What a nanobody needs to grip a NifU N-terminal domain

The target, the NIF system FeS cluster assembly NifU N-terminal domain-containing protein from Gammaproteobacteria: MGNNIATQHYSAQVEQYFRRPVLPMGRDIRGEAGSVRQGARICFAADVRNNCLRNVGFRALACPHIIAGCNRVAEQLEGAEVNALLAVAVQDLQAEFDIPIEKAGKLLIIHDALQACFADLQVNIATI
The binder, a 126-residue nanobody (VHH), as it stands at the start: QVQLVESGGGLVQAGGSLRLSCAVSGRSIDDFAVGWFRQAPGKEREFVATILSIEDITLYADSVKGRFTISRDTAKNMVFLQMNSLKIEDTALYYCAVIGFLVVYDPVYVEDVDYWGQGTQVTVSS

Folding the sequences together gives this model.
């Protein structure tokens, strides 16, 4: 699979995380936020075992900065307790990846997708 | 509701060129990642190329990189696939698709396609 990322020069850390392969993602919870018009469409999903997240993954339509951020977040959340979905400091991604300030609003879409995952967990608990 | 109509397929000799068009109706192509898949006889449908409005990102399958160019015309709400240096193995039914999700270094899966066109036949002869 080839790609052409024609408009931006990205740091080595962005390239590392951006180029990570998508792993199979869990099916117990999912959360989606954003749209192409908003500059990113993001879906996170995971399994939940013993109140911990497993097989944390995502799908996205987004620029390399946001994809790198999503991969970093998935790495952080793997094996964490479910409340970690609400505790991810997406602003730390801006500094870690040197993300331009004009993309800061797109980091909030990551936050919103994680919040939707947590909300999905609450619905599943209520219905069981 | 989104509809996709492909055109521009046909018979061409190896080494030749064709330009496929995909007219999108119902919603703006700025709302989507629009791309192309193809299916050769007896094979599974495979990704060819996509373009999305986010930073004008374009992605190509390795088999077509350097020979095919995807582009879009927002005013006409159309996406195009310019196919140059065509090979016999490019023979396939070519589908326009609205892709819901993708990650740059992984295969674009048919399961991530939200809407399909009906397809246009491209036949490359020796």
């Amino acid at each position: 699979m080839g790609n052409n990322i024609a408009t931006q020069h990205y740091s080595a850390q962005v390239e590392q995380y951006f180029r990570r392969p998508v792993l199979p993602m869990g099916r117990d919870i999912r959360g989606e936020a954003g749209s192409v018009r908003q500059g990113a469409r993001i879906c996170f999903a995971a399994d939940v075992r013993n109140n911990c997240l497993r097989n944390v993954g995502f799908r996205a339509l987004a620029c390399p900065h946001i994809i790198a951020g999503c991969n970093r977040v998935a790495e952080q959340l793997e094996g964490a307790e479910v409340n970690a979905l609400l505790a991810v400091a997406v602003q730390d991604l801006q500094a870690e990846f040197d993300i331009p300030i004009e993309k800061a609003g797109k980091l909030l879409i990551i936050h919103d997708a994680l919040q939707a995952c947590f909300a999905d967990l609450q619905v599943n608990i209520a219905t069981i | 509701q989104v509809q996709l109509v492909e055109s521009g397929g046909g018979l061409v000799q190896a080494g030749g060129s064709l330009r496929l068009s995909c007219a999108v109706s119902g919603r703006s192509i700025d709302d989507f990642a629009v791309g192309w898949f193809r299916q050769a006889p007896g094979k599974e449908r495979e990704f060819v190329a996509t373009i999305l409005s986010i930073e004008d990102i374009t992605l190509y399958a390795d088999s077509v990189k350097g020979r095919f160019t995807i582009s879009r015309d927002t005013a006409k709400n159309m996406v195009f696939l310019q196919m140059n240096s065509l090979k016999i193995e490019d023979t396939a039914l070519y589908y326009c698709a609205v892709i819901g999700f993708l990650v740059v270094y992984d295969p674009v899966y048919v399961e991530d396609v939200d809407y399909w066109g009906q397809g246009t036949q491209v036949t490359v002869s020796s």

Residues are numbered sequentially along each chain. A prediction model supplies every structure and every binding outcome here; nothing is measured, and whether any of these designs really binds is unknown.

The site on the target mixes greasy and charged surface. F18, V22, F58, L61, P64 and I67 offer hydrophobic contact, while R19, R37, R41 and R59 bring positive charge. The starting nanobody answers with D31 in CDR1, which forms a salt bridge with R37, and I54 in CDR2, which nestles against V36, G39, A62 and C63. Its long CDR3 does the most: L102 pairs backbone to backbone with A60, F101 lies among R41, C43, R59 and A60, Y105 rests on F18 and R19, and D112 and D114 form salt bridges with R59 and R41. This design is the first reference; each candidate below is compared with the reference of the moment.

Does combining S28K (CDR1), L59S (CDR2) and Y105E (CDR3) improve predicted binding to the target? No, it makes it far worse, and the reference stays. In the reference, S28 only grazes R37, L59 sits against N3, and Y105 covers F18 and hydrogen-bonds to R19. The candidate's modelled pose is too uncertain to read new contacts from. One plausible inference is that a charged E105 suits F18 poorly where an aromatic ring had been.

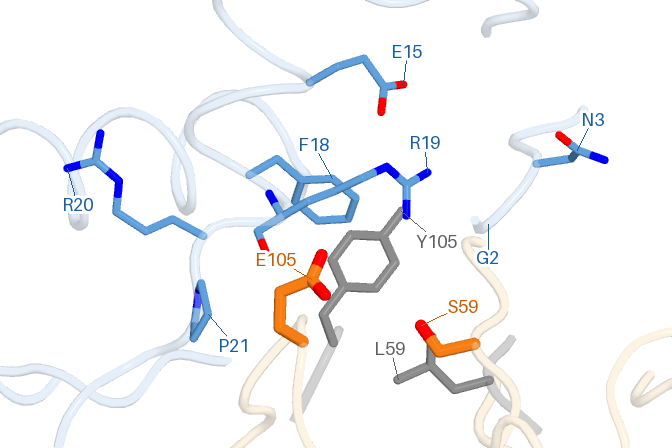
Close-up of Y105E and L59S, with the old side chains gray, the new ones orange and target residues, including N3, F18 and R19, blue. Throughout, dashed lines are the polar contacts of just the one model drawn; the text follows the consensus of the predictions, so the two can differ.

Would a candidate with L102I, V104N and P107Y, all in CDR3, bind weaker than the reference, or stronger? Stronger, by prediction, and it becomes the new reference. I102 keeps the backbone pairing with A60 but loses L61; N104 gives up F18 for a light touch on V22; Y107 finds no steady contact. Nearby, the Y105 side chain now hydrogen-bonds to the backbone of A62 and reaches P64. The gain may come through that better-seated tyrosine, since the swapped residues themselves gain little.

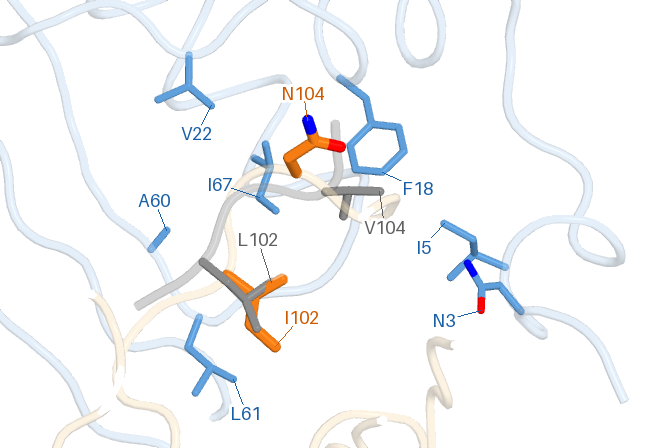
Close-up of L102I and V104N, with target residues including F18, V22, A60 and L61.

Does taking D31E (CDR1), I54S (CDR2) and Y109W (CDR3) together sacrifice predicted binding strength? Yes, some is sacrificed, and the reference stays. E31 keeps the salt bridge with R37. S54, however, loses I54's contact with G39 and L61, and W109 loses a faint touch on V22 and R59. E55 exchanges its salt bridge with K103 for one with K106. A small polar serine probably replaces a greasy isoleucine poorly here.

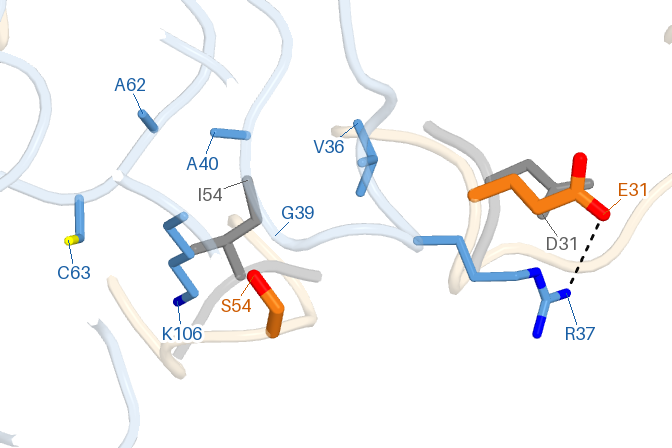
Close-up of I54S and D31E, with target residues including V36, R37, G39 and C63.

Does the trio L52Y, I54N (both CDR2) and Y105I (CDR3) improve predicted binding? No, it makes it worse, and the reference stays. Y52 actually gains, adding A62 to its contact with L61 and hydrogen-bonding to A62's backbone. N54 touches nothing steadily. I105 keeps I5 and F18 but loses P64, I67 and the hydrogen bonds to N3 and A62. Isoleucine is greasy but has neither ring nor hydroxyl, which may be part of the cost.

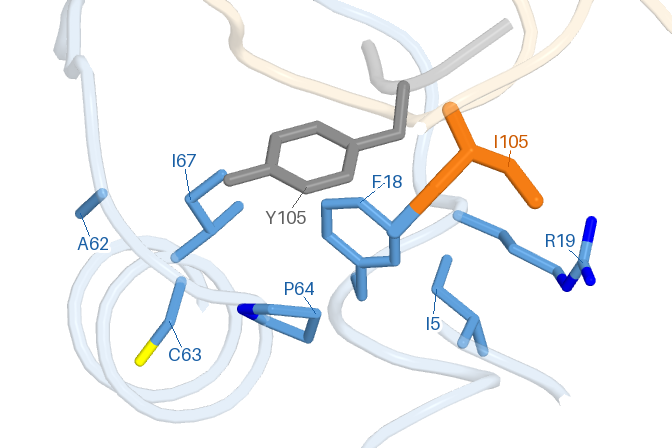
Close-up of Y105I, with target residues including I5, F18, A62, P64 and I67.

Would a candidate carrying A33H (CDR1), I102V and Y105G (both CDR3) be weaker than the reference, or stronger? Far weaker, according to the model, so the reference stays. H33 still meets L61, and V102 still pairs with the backbone of A60. The visible loss is at 105: glycine makes a backbone pairing with F18 but drops the contacts with I5, P64 and I67. With no side chain, it presumably leaves that greasy surface uncovered.

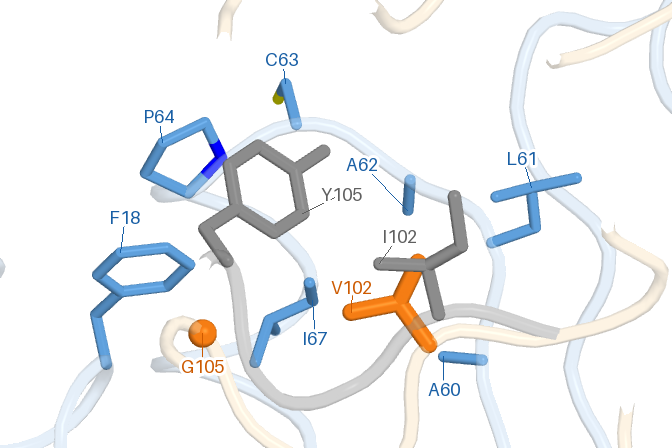
Close-up of Y105G and I102V, with target residues including F18, A60, P64 and I67.

Is predicted strength sacrificed when F32L (CDR1), I54R and L59E (both CDR2) and F101Y (CDR3) go in together? Yes, a great deal, and the reference stays. L32 brushes V36 just as F32 did, and Y101 keeps its neighbors while adding I42 and a hydrogen bond to E32. E59 loses N3, and R54 leaves G39 and L61 to lie against R37. Two positive charges side by side are likely unfavorable, though the whole pose shifts too, which blurs the comparison.

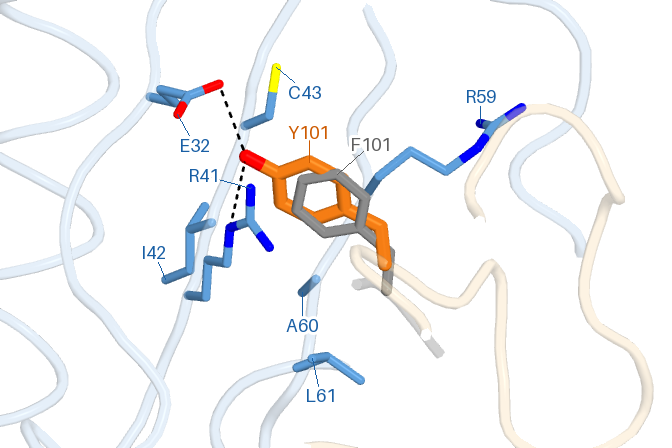
Close-up of F101Y, with target residues including E32, R41, C43, R59 and A60.

Does the CDR2 set I54P, D56V and L59Q improve predicted binding? No, it makes it far worse, and the reference stays. Neither D56 nor V56 has a steady contact, and Q59 stays against N3 as L59 did. P54 keeps only a faint touch on V36 in place of G39 and L61, while E55 adds a salt bridge with K106. Proline is nonpolar too, so greasiness alone seems not to be enough at 54; size and shape probably count.

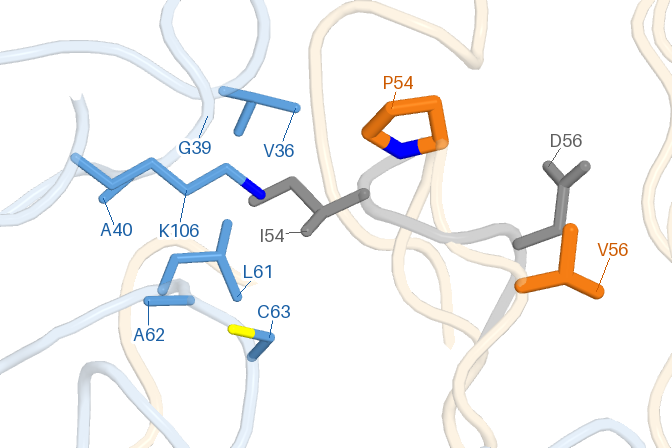
Close-up of I54P and D56V, with target residues including V36, G39, L61 and K106.

Would D30N, D31E and F32L, three neighbors in CDR1, make the binder weaker than the reference, or stronger? Probably neither; the model puts them about level, and the reference stays. N30 and L32 keep only marginal contact with V36, and N30 loses a slight touch on R37. E31 holds the salt bridge with R37 that D31 had. Glutamate carries the same negative charge as aspartate, which likely explains why so little changes.

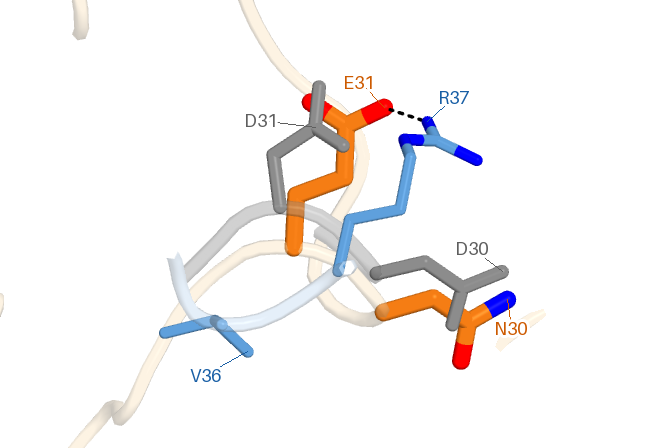
Close-up of D31E and D30N, with target residues V36 and R37.

Does a candidate with F32Y (CDR1), F101G and V103T (both CDR3) sacrifice predicted strength? No, strength improves, and this candidate becomes the reference. That is surprising at first sight, because G101 gives up F101's broad contact with R41, C43, R59 and A60. T103 keeps V22, F58 and R59, and its backbone gains a hydrogen bond to N71. The pose shifts: D31 loses its salt bridge with R37, while Y105 pairs backbone to backbone with F18. Perhaps the smaller glycine lets CDR3 settle differently, but the contacts don't prove it.

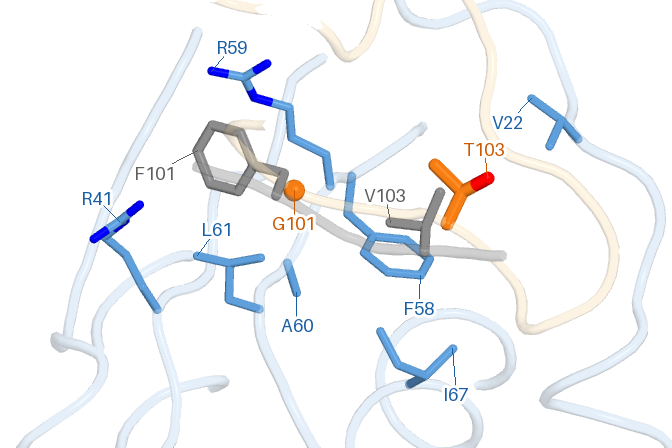
Close-up of V103T and F101G, with target residues including V22, R41, F58, R59 and A60.

Does putting back two earlier residues, G101F and T103V, along with Y105P, all in CDR3, improve predicted binding? No, it makes it far worse, and the reference stays. F101 recovers its old neighbors, and D31 its salt bridge with R37. V103 loses the hydrogen bond to N71, and P105 loses C63, P64, I67 and the pairing with F18. Proline has no aromatic ring to cover that surface, a likely contributor, though the pose shifts again.

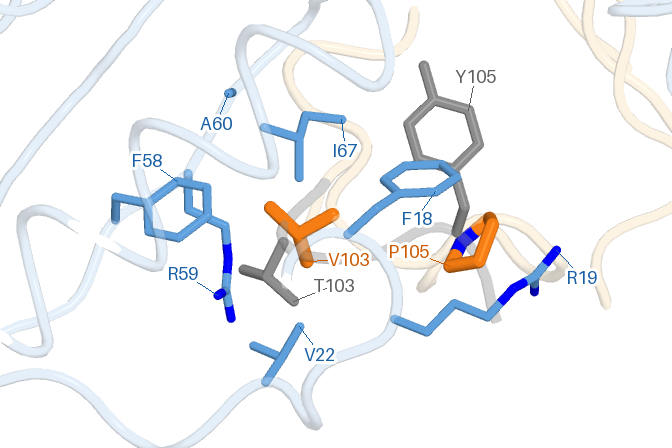
Close-up of Y105P and T103V, with target residues including F18, R19, F58, R59 and I67.

Would V34I (CDR1), E55D (CDR2), Y105F and Y109L (both CDR3) leave the binder weaker than the reference, or stronger? Stronger, the model predicts, and the candidate becomes the reference. I34 has no steady contact, just like V34; D55 has only slight ones; L109 stays against V22. F105 loses the hydrogen bond to A62's backbone but keeps F18, C63, P64 and I67 and adds I5. D31 also regains its salt bridge with R37. A ring without a hydroxyl plausibly suits such greasy surroundings.

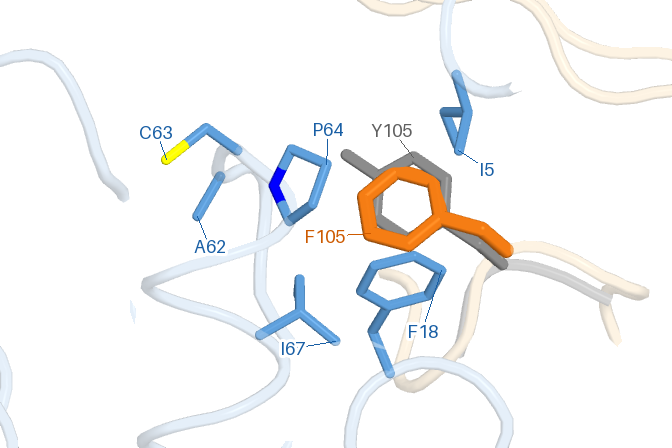
Close-up of Y105F, with target residues including I5, F18, C63, P64 and I67.

Does the combination of L52I and S53M (CDR2) with N104P (CDR3) sacrifice predicted strength? Yes, a large part of it, and the reference stays. L52 and S53 make only glancing contact, with A62 and V36. N104 does more, lying against R19 while its side chain hydrogen-bonds to the backbone of R20. The new pose is too uncertain to interpret, but proline's side chain cannot make that hydrogen bond, which may matter.

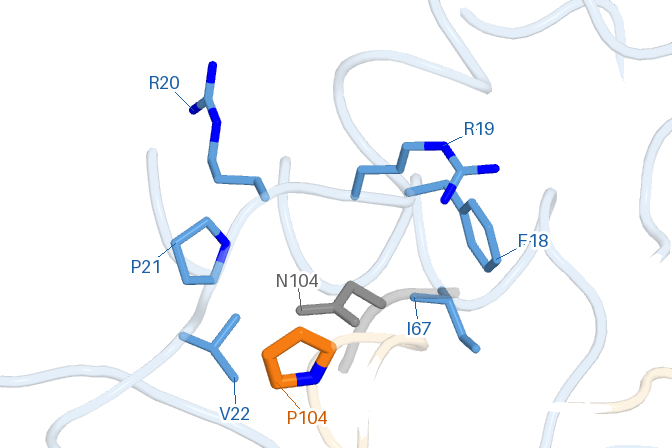
Close-up of N104P, with target residues including R19, R20 and V22.

Does a four-part CDR3 change, I102K, D106A, Y107T and L109I, improve predicted binding? No, it makes it far worse, and the reference stays. K102 keeps the pairing with A60 but loses I67. A106 still touches R19 without the salt bridge D106 made. T107 and I109 both lose V22, including the hydrogen bond from Y107's side chain to its backbone. Several losses coincide; the missing negative charge opposite R19 is one likely cost.

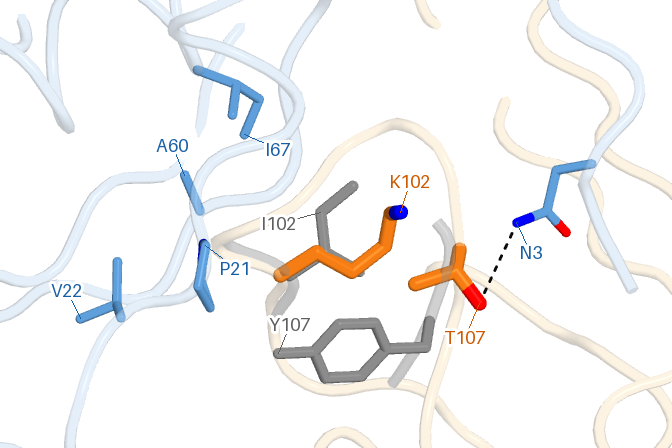
Close-up of I102K and Y107T, with target residues including V22, A60 and I67.

Would T103I, N104E and D112Q, again all in CDR3, give a weaker binder than the reference, or a stronger one? Far weaker, most likely, so the reference stays. T103 contacts F58 and R59 and hydrogen-bonds through its backbone to N71; N104 engages R19 and R20; D112 forms a salt bridge with R59. No dependable pose emerges for the candidate. Glutamine is neutral, so Q112 could not restore that salt bridge, a plausible part of the loss.

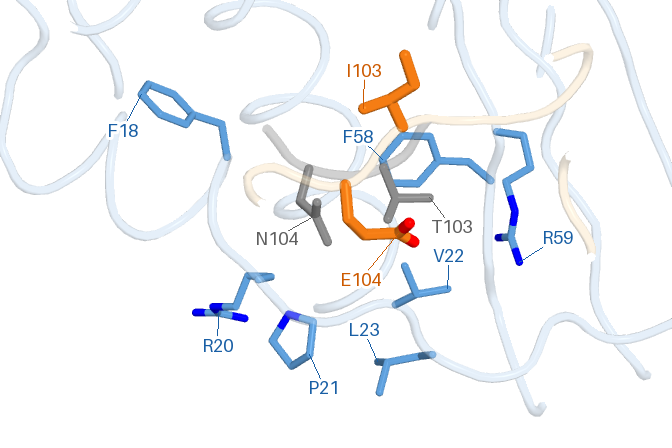
Close-up of T103I and N104E, the variant laid onto the earlier design's pose, with target residues including R20, V22, F58 and R59.

Is predicted strength sacrificed by D31Q (CDR1) with F105L and L109Q (both CDR3)? Yes, heavily, and the reference stays. Q31 grazes several residues but loses the salt bridge with R37. L105 keeps I5, F18 and P64 yet drops C63 and I67, while Q109 stays beside V22. D112 also loses R59, although D114 picks up a salt bridge there. Leucine is greasy but not aromatic, which may again be telling at 105.

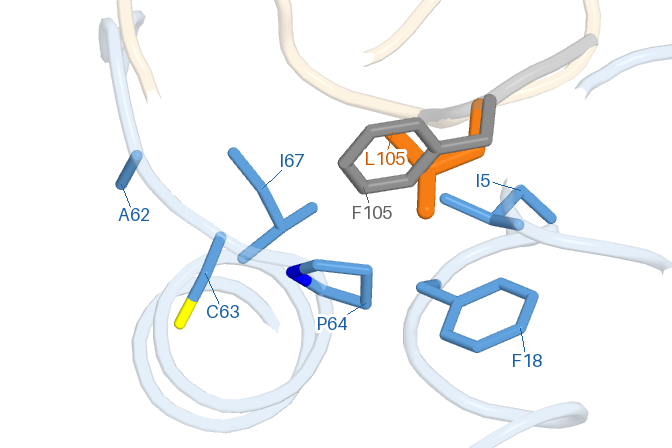
Close-up of F105L, with target residues including I5, F18, C63, P64 and I67.

Does the CDR3 trio T103P, Y107I and L109F improve predicted binding? No, it makes it far worse, and the reference stays. P103 exchanges F58 for V22 and keeps R59 and the hydrogen bond to N71; F109 remains against V22. I107 loses V22 altogether, and in CDR2 I57 lets go of I5 and P64. Isoleucine has no hydroxyl to replace the tyrosine's hydrogen bond, which probably contributes.

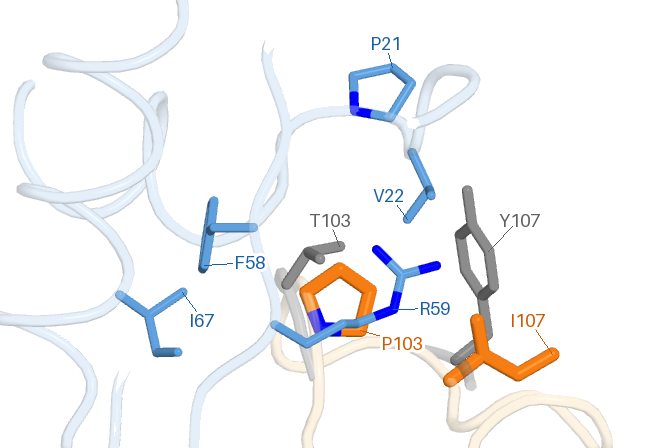
Close-up of T103P and Y107I, with target residues including V22, F58 and R59.

The best design overall is therefore the one that brought in V34I, E55D, Y105F and Y109L on top of the two earlier improvements. It is predicted to bind far better than the start, with a confidently modelled interface: QVQLVESGGGLVQAGGSLRLSCAVSGRSIDDYAIGWFRQAPGKEREFVATILSIDDITLYADSVKGRFTISRDTAKNMVFLQMNSLKIEDTALYYCAVIGGITNFDYVLVEDVDYWGQGTQVTVSS

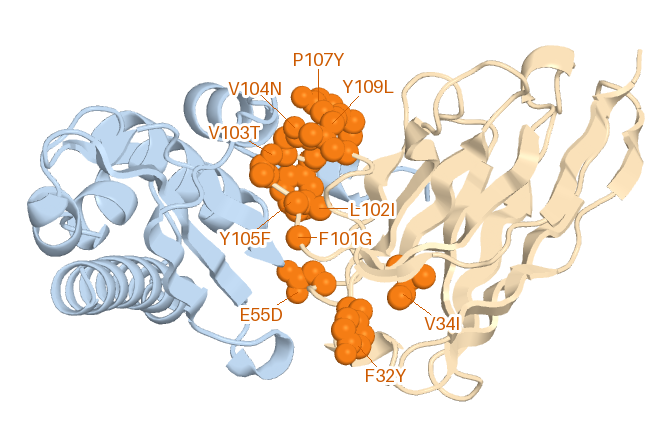
The whole final complex, with the target pale blue, the binder pale orange and the side chains that differ from the start shown as orange spheres.

What does this target want from a binder? The swaps always came in groups, so these are leanings of the predictions rather than isolated effects. They favor an aromatic residue at 105, over I5, F18, C63, P64 and I67: tyrosine served and phenylalanine came in with a gain, while candidates with E, I, G, P or L there all fell back. They favor isoleucine at 54, where S, N, R and P all appeared in losing company. Acids suit the arginines: D31 facing R37, with glutamate apparently tolerated, D106 facing R19 and D112 facing R59.

Elsewhere in CDR3, the best design has a greasy residue at 102 beside the backbone pairing with A60, threonine at 103, asparagine at 104 reaching R19 and R20, and tyrosine at 107 and leucine at 109 meeting V22. Glycine at 101 arrived with a gain, despite making fewer contacts than phenylalanine. The predictions advise against adding positive charge near R37, removing the acids that face arginines, placing proline at 54, 103, 104 or 105, and judging a swap by its number of contacts alone.